User: Which surface of this target, a Sel1 repeat family protein from Moritella, does the nanobody cover?

Reply: Mainly a helical face toward the C-terminal end of the sequence, along with a loop at one edge and the chain's tail. Hydrophobic side chains lie there among charged and polar ones.

User: Here is the target: MYETGHGVAQSYSDAINWYRKAAEQENIYAQTNLGDMYKKGLGVTKNNSEALIWYSKAAEQGYLKAKRRLKYLDGI

And the starting nanobody: QVQLQESGGGLVQAGGSLRLSCAASGHSIITRTVGWFRQAPGKEREFVGAIRVRDGRTSYADSVKDRFTISRDNAKNTVYLEMNNLKPEDTAVYYCAAIDIRRGPGDYLNVRIYWGQGTQVTVSS

In silico complex, binder last:
């Protein structure tokens, strides 16, 4: 992959599309990773509310990493 | 247990306004985050915005920022989505969700998400 000033942002955009598809199929790892991307603003505008929701989906299924993410996610 | 019911959907012309309601029953949502989502035909469900009900702090997706406003009425246990300057691409089924997170000692978290049934919004050109 050839990197330009926008190459990193395009790679994250591709990753978000893959994670979103898997996350909608209730994949807990994809849900947690998608949450991380919204929290950090990777490929999307930073959005802690959307991060909260994706983490909550994974945490509701019992994923401990997502629960830890929620524990330390500052108030939206 | 929380049960959510959306209402206020319908057909509206482009440029118009519509207010959706998300009424909760079963217990108070005052200590919860409530999110709004939408799903257009053939598309994945997308985040619209959210409100932390206790203090009213809101957040919005870029596509609706400055056109949509989320508010609350704690006495009625209800959250609203005010949609202004509507566009045909806003056509979707709109859902609300209440995110219930209970924290305990150590790493204990009990997380539940309560979803509404959805209400259709159709924006004609």
């Amino acid at each position: 992959m050839y990197e330009t000033g926008h190459g990193v942002a395009q790679s994250y955009s591709d990753a978000i599309n893959w994670y979103r598809k898997a996350a909608e199929q209730e994949n807990i790892y994809a849900q947690t990773n998608l949450g991380d991307m919204y929290k950090k603003g990777l490929g999307v505008t930073k959005n802690n509310s959307e991060a909260l929701i994706w983490y909550s989906k994974a945490a509701e299924q019992g994923y401990l990493k997502a629960k830890r993410r929620l524990k330390y996610l500052d108030g939206i | 247990q929380v049960q959510l019911q959306e209402s206020g959907g319908g057909l509206v012309q482009a440029g118009g306004s519509l207010r959706l309601s998300c009424a909760a029953s079963g217990h108070s949502i005052i200590t919860r985050t409530v999110g709004w989502f939408r799903q257009a035909p053939g598309k994945e469900r997308e985040f619209v915005g959210a409100i932390r009900v206790r203090d009213g702090r809101t957040s919005y997706a870029d596509s609706v920022k400055d056109r949509f406003t989320i508010s609350r009425d704690n006495a009625k246990n209800t959250v609203y989505l005010e949609m202004n300057n509507l566009k045909p691409e806003d056509t979707a089924v709109y859902y609300c969700a209440a995110i219930d997170i209970r924290r305990g000692p150590g790493d204990y978290l009990n997380v539940r998400i309560y979803w509404g049934q959805g209400t259709q919004v159709t924006v004609s050109s």

How does it sit?

Reply: The structures and binding outcomes here are all computed, with none measured in an experiment. Numbering runs sequentially along each chain, without an antibody scheme. The nanobody's framework residues F37 and F47 cover target I53, while CDR2 reaches target N47 and G75. CDR3 lies across target S56, E60 and the stretch from K67 to K71. Every mutation is in the nanobody and is made on the incumbent, the best design so far.

User: What does R57N/I101L/R112S do?

Reply: It gives a poorer predicted binder, with no reliable pose. In the starting design, R57 hydrogen-bonds to the backbone of target G75, I101 rests on target L70, and R112 forms a salt bridge with target E60. Removing the arginines or reshaping the isoleucine could each be responsible.

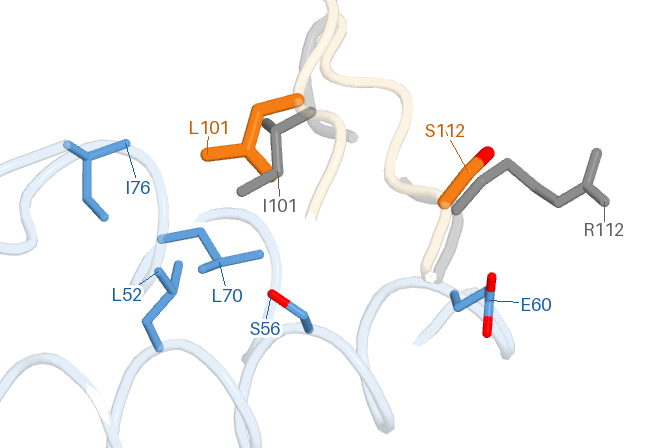
I101L and R112S near target L52, S56, E60, L70 and I76, with old side chains gray, new ones orange and target residues blue. Dashes in these pictures mark polar contacts in a single prediction; a bond that most other predictions lack is treated as absent in the text.

User: And Y108T?

Reply: This is a better predicted binder and becomes the incumbent. Neither tyrosine nor threonine at this CDR3 position touches the target consistently, so the contacts leave the gain unexplained.

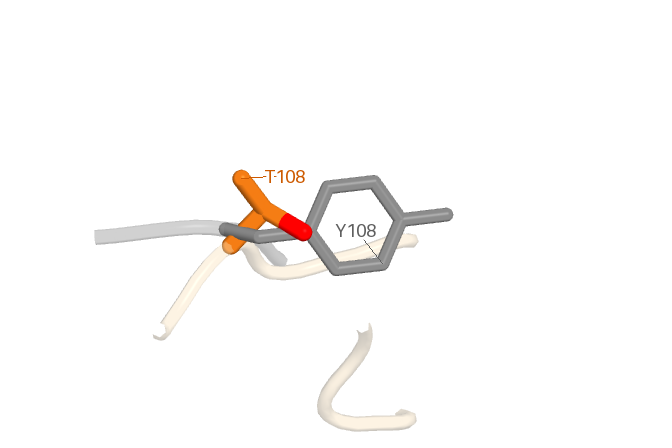
Y108T, with no target residue near enough to draw.

User: What about A50N/S59K in CDR2?

Reply: The design is a much poorer predicted binder and has no dependable pose. A50 only grazes target S49 and I53, while S59 hydrogen-bonds to target N47 and S49. Both replacements are larger, so crowding is a plausible cause.

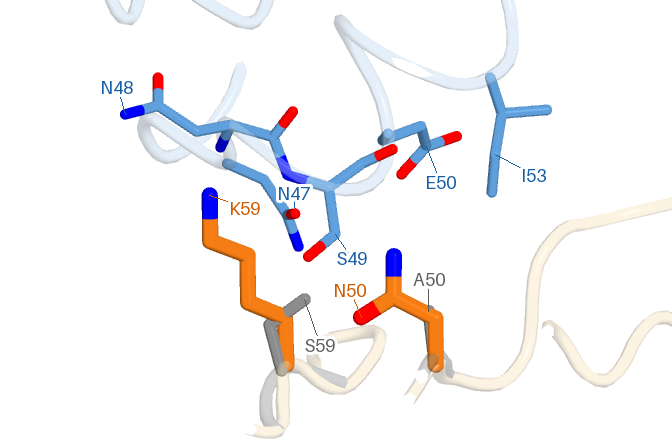
A50N/S59K laid onto the incumbent's pose, beside target N47, N48, S49, E50 and I53.

User: How does I113V fare?

Reply: It is a poorer predicted binder. In CDR3, valine keeps the backbone hydrogen bond to target E60 and the packing on S56 and E60, but misses target K57, perhaps because it is a carbon shorter. Nanobody F47 gains contact with target S49, while E44 leaves target E24.

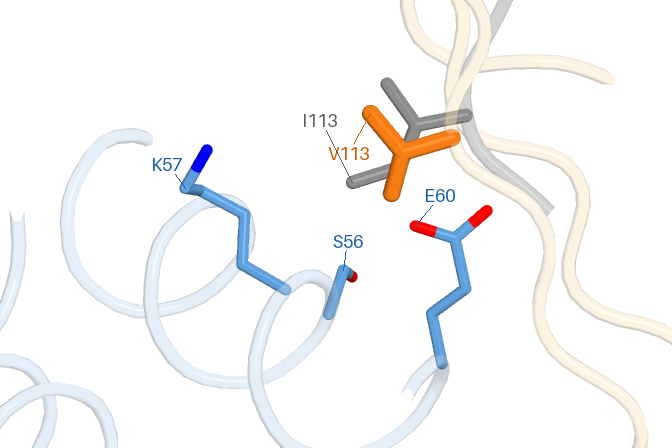
I113V beside target S56, K57 and E60.

User: And R52T/I101V?

Reply: That makes a much poorer predicted binder, which cannot be placed with confidence. R52 in CDR2 hydrogen-bonds to the backbone of target G75, and I101 packs against target L70 and I76. The shorter replacements may fall short of these partners, though their effects cannot be separated.

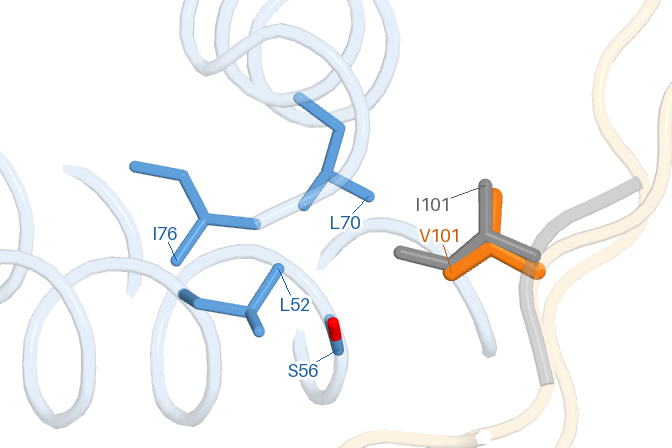
I101V among target L52, S56, L70 and I76.

User: What happens with T33G/G104A?

Reply: A better predicted binder results, and it takes over as incumbent. Glycine in CDR1 gives up threonine's contact with target L52, and position 104 has no lasting contact either way. Nanobody R32 gains hydrogen bonds to the backbone of target G75 and I76, and A50 meets I76, although S59 loses its bond to target S49. The firmer hold on the tail may explain the gain, but neither mutation can be credited alone.

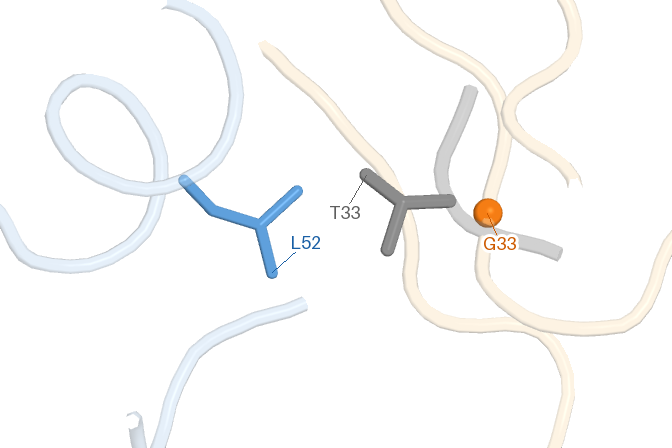
T33G next to target L52.

User: What about S59L alone?

Reply: It is a much poorer predicted binder, without a trustworthy pose. Leucine cannot make serine's hydrogen bond to target N47, and it brings hydrophobic bulk to a polar spot that probably has little room.

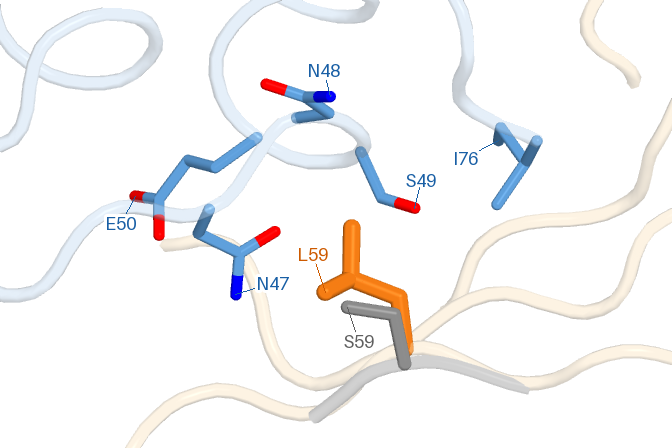
S59L laid onto the incumbent's pose, near target N47, N48, S49, E50 and I76.

User: And R32Q/V111K/I113K?

Reply: This too is a much poorer predicted binder, and its placement is uncertain. R32 lies against target L52 and I76 and bonds to the backbone of L73, G75 and I76. V111 covers target S56 and A59, and I113 covers S56, K57 and E60. Glutamine has less reach than arginine, and the lysines put charge where hydrophobic side chains fit closely, so any of them might hurt.

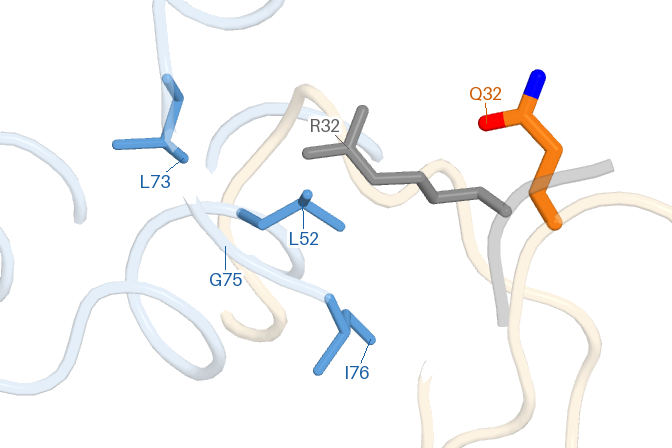
R32Q laid onto the incumbent's pose, by target L52, L73, G75 and I76.

User: What does R52P do?

Reply: It yields a much poorer predicted binder. Arginine forms a salt bridge with target D74, bonds to the G75 backbone and rests on I76, whereas proline merely brushes target S49. The pose moves, and although nanobody V111 gains target L70, R32 loses its backbone bonds to the target. R52 appears to help anchor the tail.

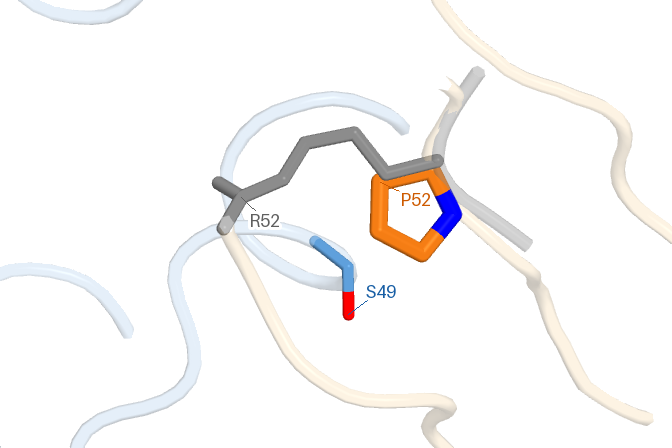
R52P near target S49, with the old binder laid onto the new pose.

User: How about R57L/D107S/V111I?

Reply: The result is a much poorer predicted binder with no settled pose. R57 hardly reaches target D74, but D107 holds target K71 through a salt bridge and a backbone hydrogen bond. Serine removes that charge, and isoleucine may crowd V111's place over target S56 and A59. The cause is not isolated.

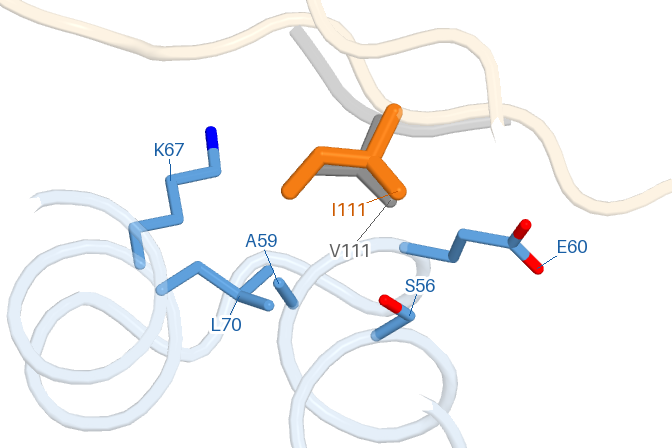
V111I beside target S56, A59, E60, K67 and L70.

User: And I51L?

Reply: It is a poorer predicted binder. A faint CDR2 contact with target I76 disappears, as do R32's bonds to the target's G75 and I76 backbone and A50's packing on I76. The altered branching may act indirectly, by nudging the nanobody's loops.

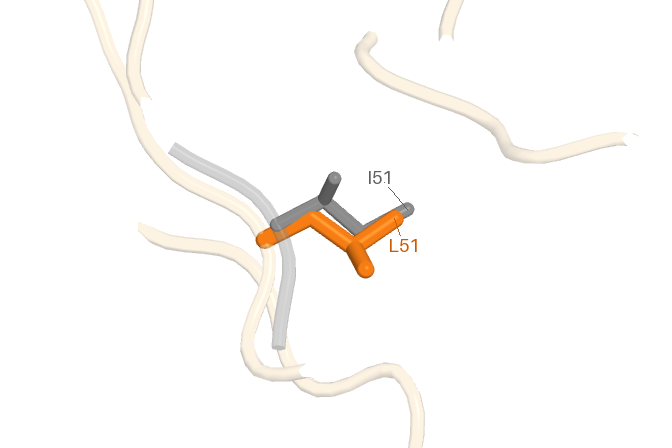
I51L, with no target residue close enough to show.

User: What about L109I/I113V?

Reply: The pair makes a poorer predicted binder. I109 keeps the backbone bond to target K67 and packing on L70, but trades K71 for packing on K67. V113 retains isoleucine's contacts here, including target K57, so losing K57 cannot be a general explanation for valine. Elsewhere V111 gains target L70, while R32, E44 and Y60 lose contacts with target G75, E24 and N47 respectively.

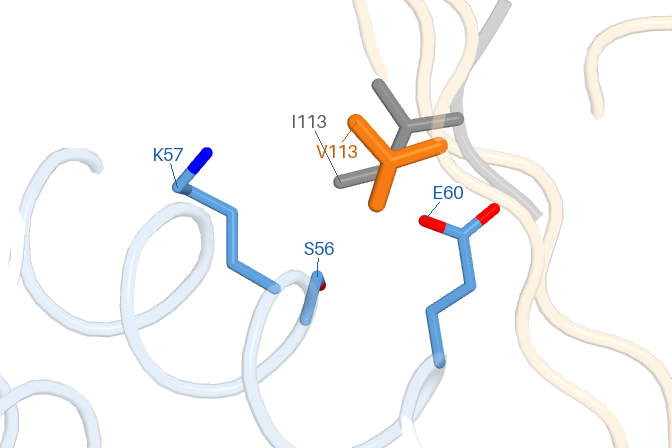
I113V against target S56, K57 and E60.

User: And I101L by itself?

Reply: It is a much poorer predicted binder. Leucine keeps target L70 and adds I76, yet nanobody R32 and R52 lose their bonds to the target's I76 and G75 backbone respectively. Its different shape may displace the tail, costing more than the extra packing returns.

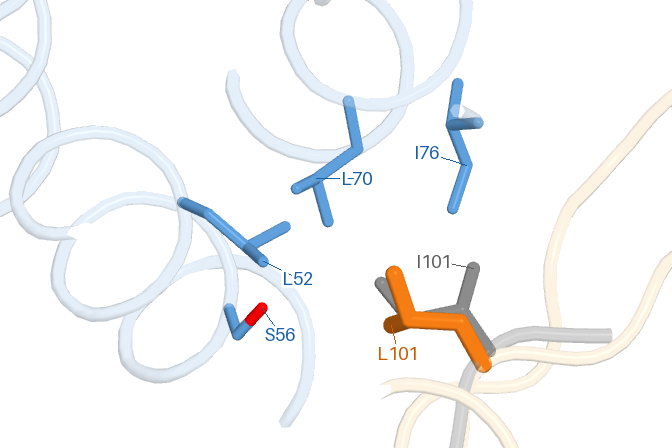
I101L among target L52, S56, L70 and I76.

User: What does R32L do?

Reply: It leaves a much poorer predicted binder, with no credible pose. Leucine could still cover target L52 and I76, but its side chain cannot donate hydrogen bonds to the backbone of L73, G75 and I76. That suggests arginine's polar tip matters in this incumbent.

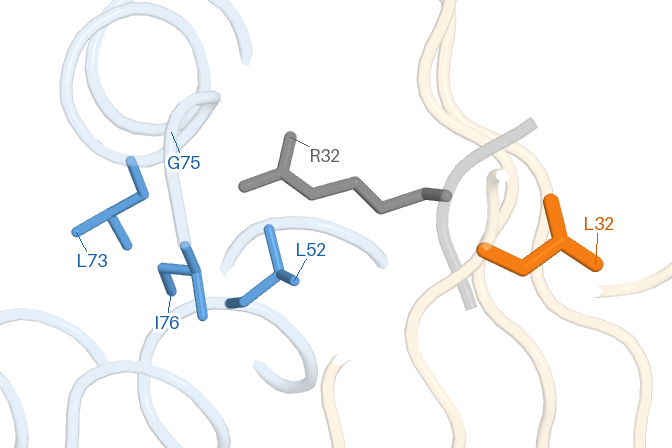
R32L near target L52, L73, G75 and I76.

User: And R32I/S59T/I101W?

Reply: Again the design is a much poorer predicted binder that cannot be reliably placed. Isoleucine lacks R32's hydrogen-bonding tip, threonine adds a methyl group where S59 meets target N47, and tryptophan puts a large ring where I101 meets target L70. Each is a possible culprit.

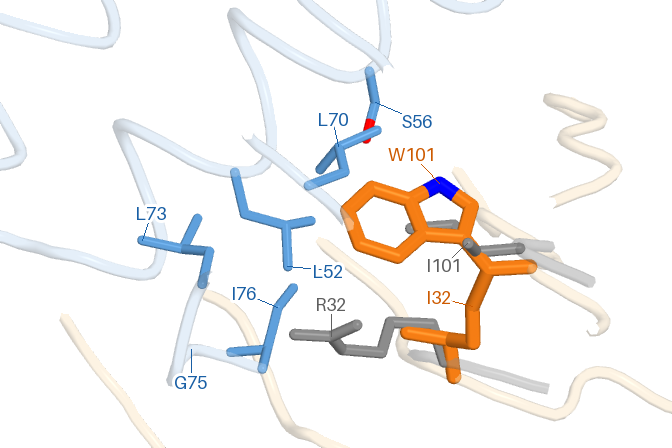
R32I and I101W laid onto the incumbent's pose, near target L52, S56, L70, L73, G75 and I76.

User: How does R57S/L109I compare?

Reply: It is about as good a predicted binder as the incumbent, which stays. S57 skims target N48 and S49 instead of D74, and I109 adds packing on target K67 while keeping L70 and K71. The pose shifts: R32 exchanges its backbone bonds for a salt bridge with target D74, F47 gains target W54, and A50 gains target I53. These changes seem to balance.

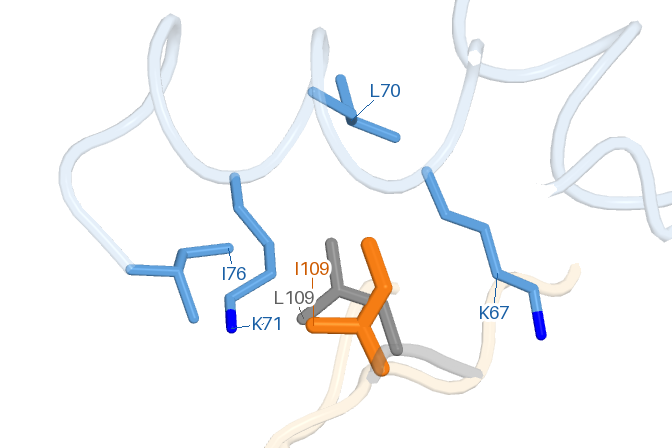
L109I beside target K67, L70, K71 and I76.

User: What about G33T/S59G/L109I?

Reply: This is a better predicted binder and the new incumbent. The restored T33 packs on target L52, G59 gives up the bond to target N47 and just grazes S49, and I109 spans target K67, L70 and K71. F47 gains target S49 and I99 gains target S56, while R32 lets go of target L52, L73 and G75. Broader packing may outweigh the lost bonds, though no single mutation earns the credit. Glycine's tolerance suggests that smallness matters more at 59 than hydrogen bonding.

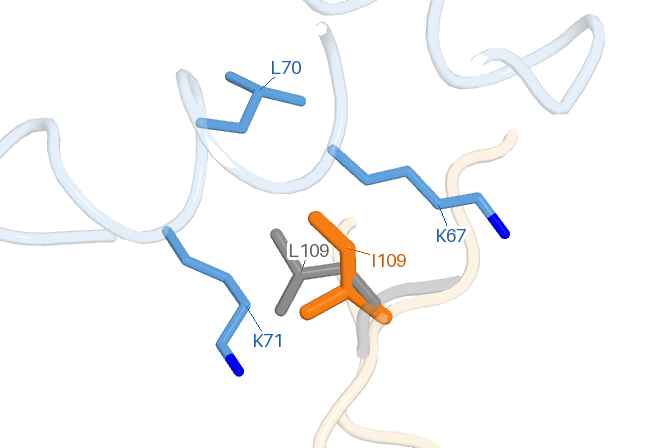
L109I against target K67, L70 and K71.

User: And I30S/G59S/I113F?

Reply: It is a much poorer predicted binder, lacking a convincing pose. I30 in CDR1 has no stable contact, and serine at 59 is tolerated in earlier incumbents. Phenylalanine may be too large for I113's place on target S56, K57 and E60, but it is not tested alone.

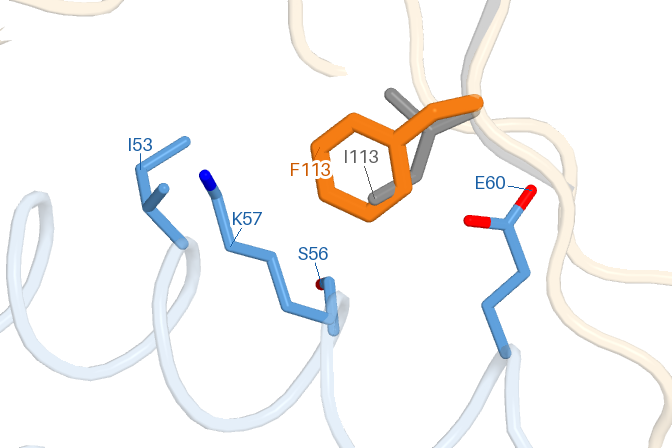
I113F laid onto the incumbent's pose, by target I53, S56, K57 and E60.

User: What does T33S/R52K/D107P give?

Reply: A much poorer predicted binder. S33 scarcely reaches target L52, and K52 swaps arginine's hold on target G75 for a salt bridge with D74. P107 keeps the backbone bond to target K71 but loses the salt bridge. R32 gains packing on target I76, apparently too little to compensate.

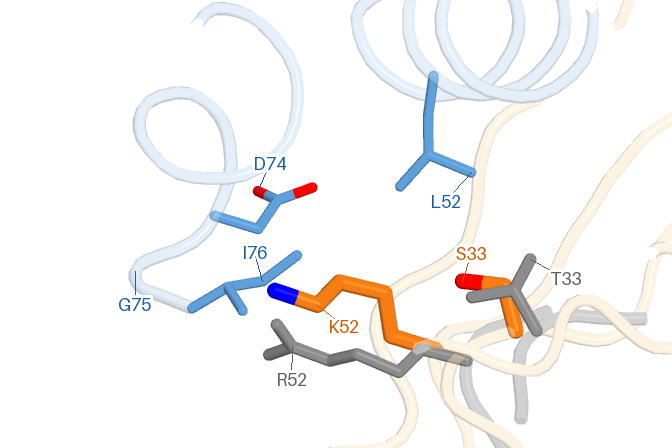
R52K and T33S near target L52, D74, G75 and I76.

User: Which design is best overall?

Reply: The one from G33T/S59G/L109I, a much better predicted binder than the start, with a confidently modelled interface. With T33 restored, its net mutations are S59G/G104A/Y108T/L109I.

Its sequence is: QVQLQESGGGLVQAGGSLRLSCAASGHSIITRTVGWFRQAPGKEREFVGAIRVRDGRTGYADSVKDRFTISRDNAKNTVYLEMNNLKPEDTAVYYCAAIDIRRAPGDTINVRIYWGQGTQVTVSS

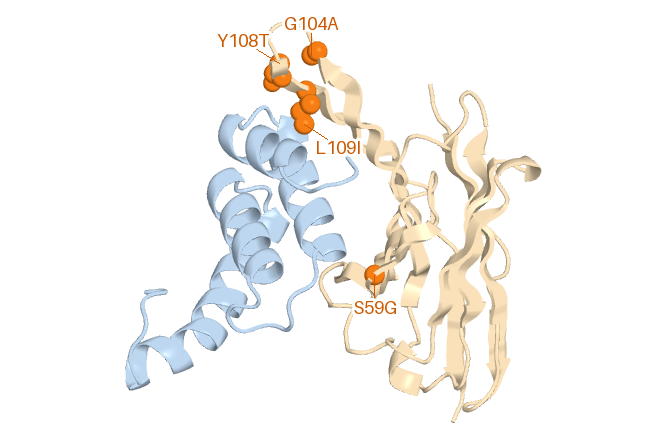
The whole final complex, target pale blue and binder pale orange, with side chains that differ from the start as orange spheres.

User: So what does this target want from a binder?

Reply: The predictions favor close hydrophobic packing on its helices. Nanobody F37, F47 and I99 cover target I53, while V111 and I113 line the stretch from target S56 to E60. I101 and isoleucine or leucine at 109 meet target L70. Shape counts, since I101L and I113V each make a poorer predicted binder.

Around that core, they favor polar anchors: R52 on the target's G75 backbone, acidic D107 against target K71, and backbone bonds from nanobody 60, 109 and 113 to target N47, K67 and E60. Position 59 does best with something small, glycine or serine. R32 and I51 are worth keeping, although R32's contacts vary between designs.

The predictions argue against bulk at 59 and against replacing R32 or R52 with side chains that cannot reach or hydrogen-bond to the target's tail. Lysines at 111 and 113 and large rings at 101 and 113 also look unfavorable, though that evidence comes only from combined mutations.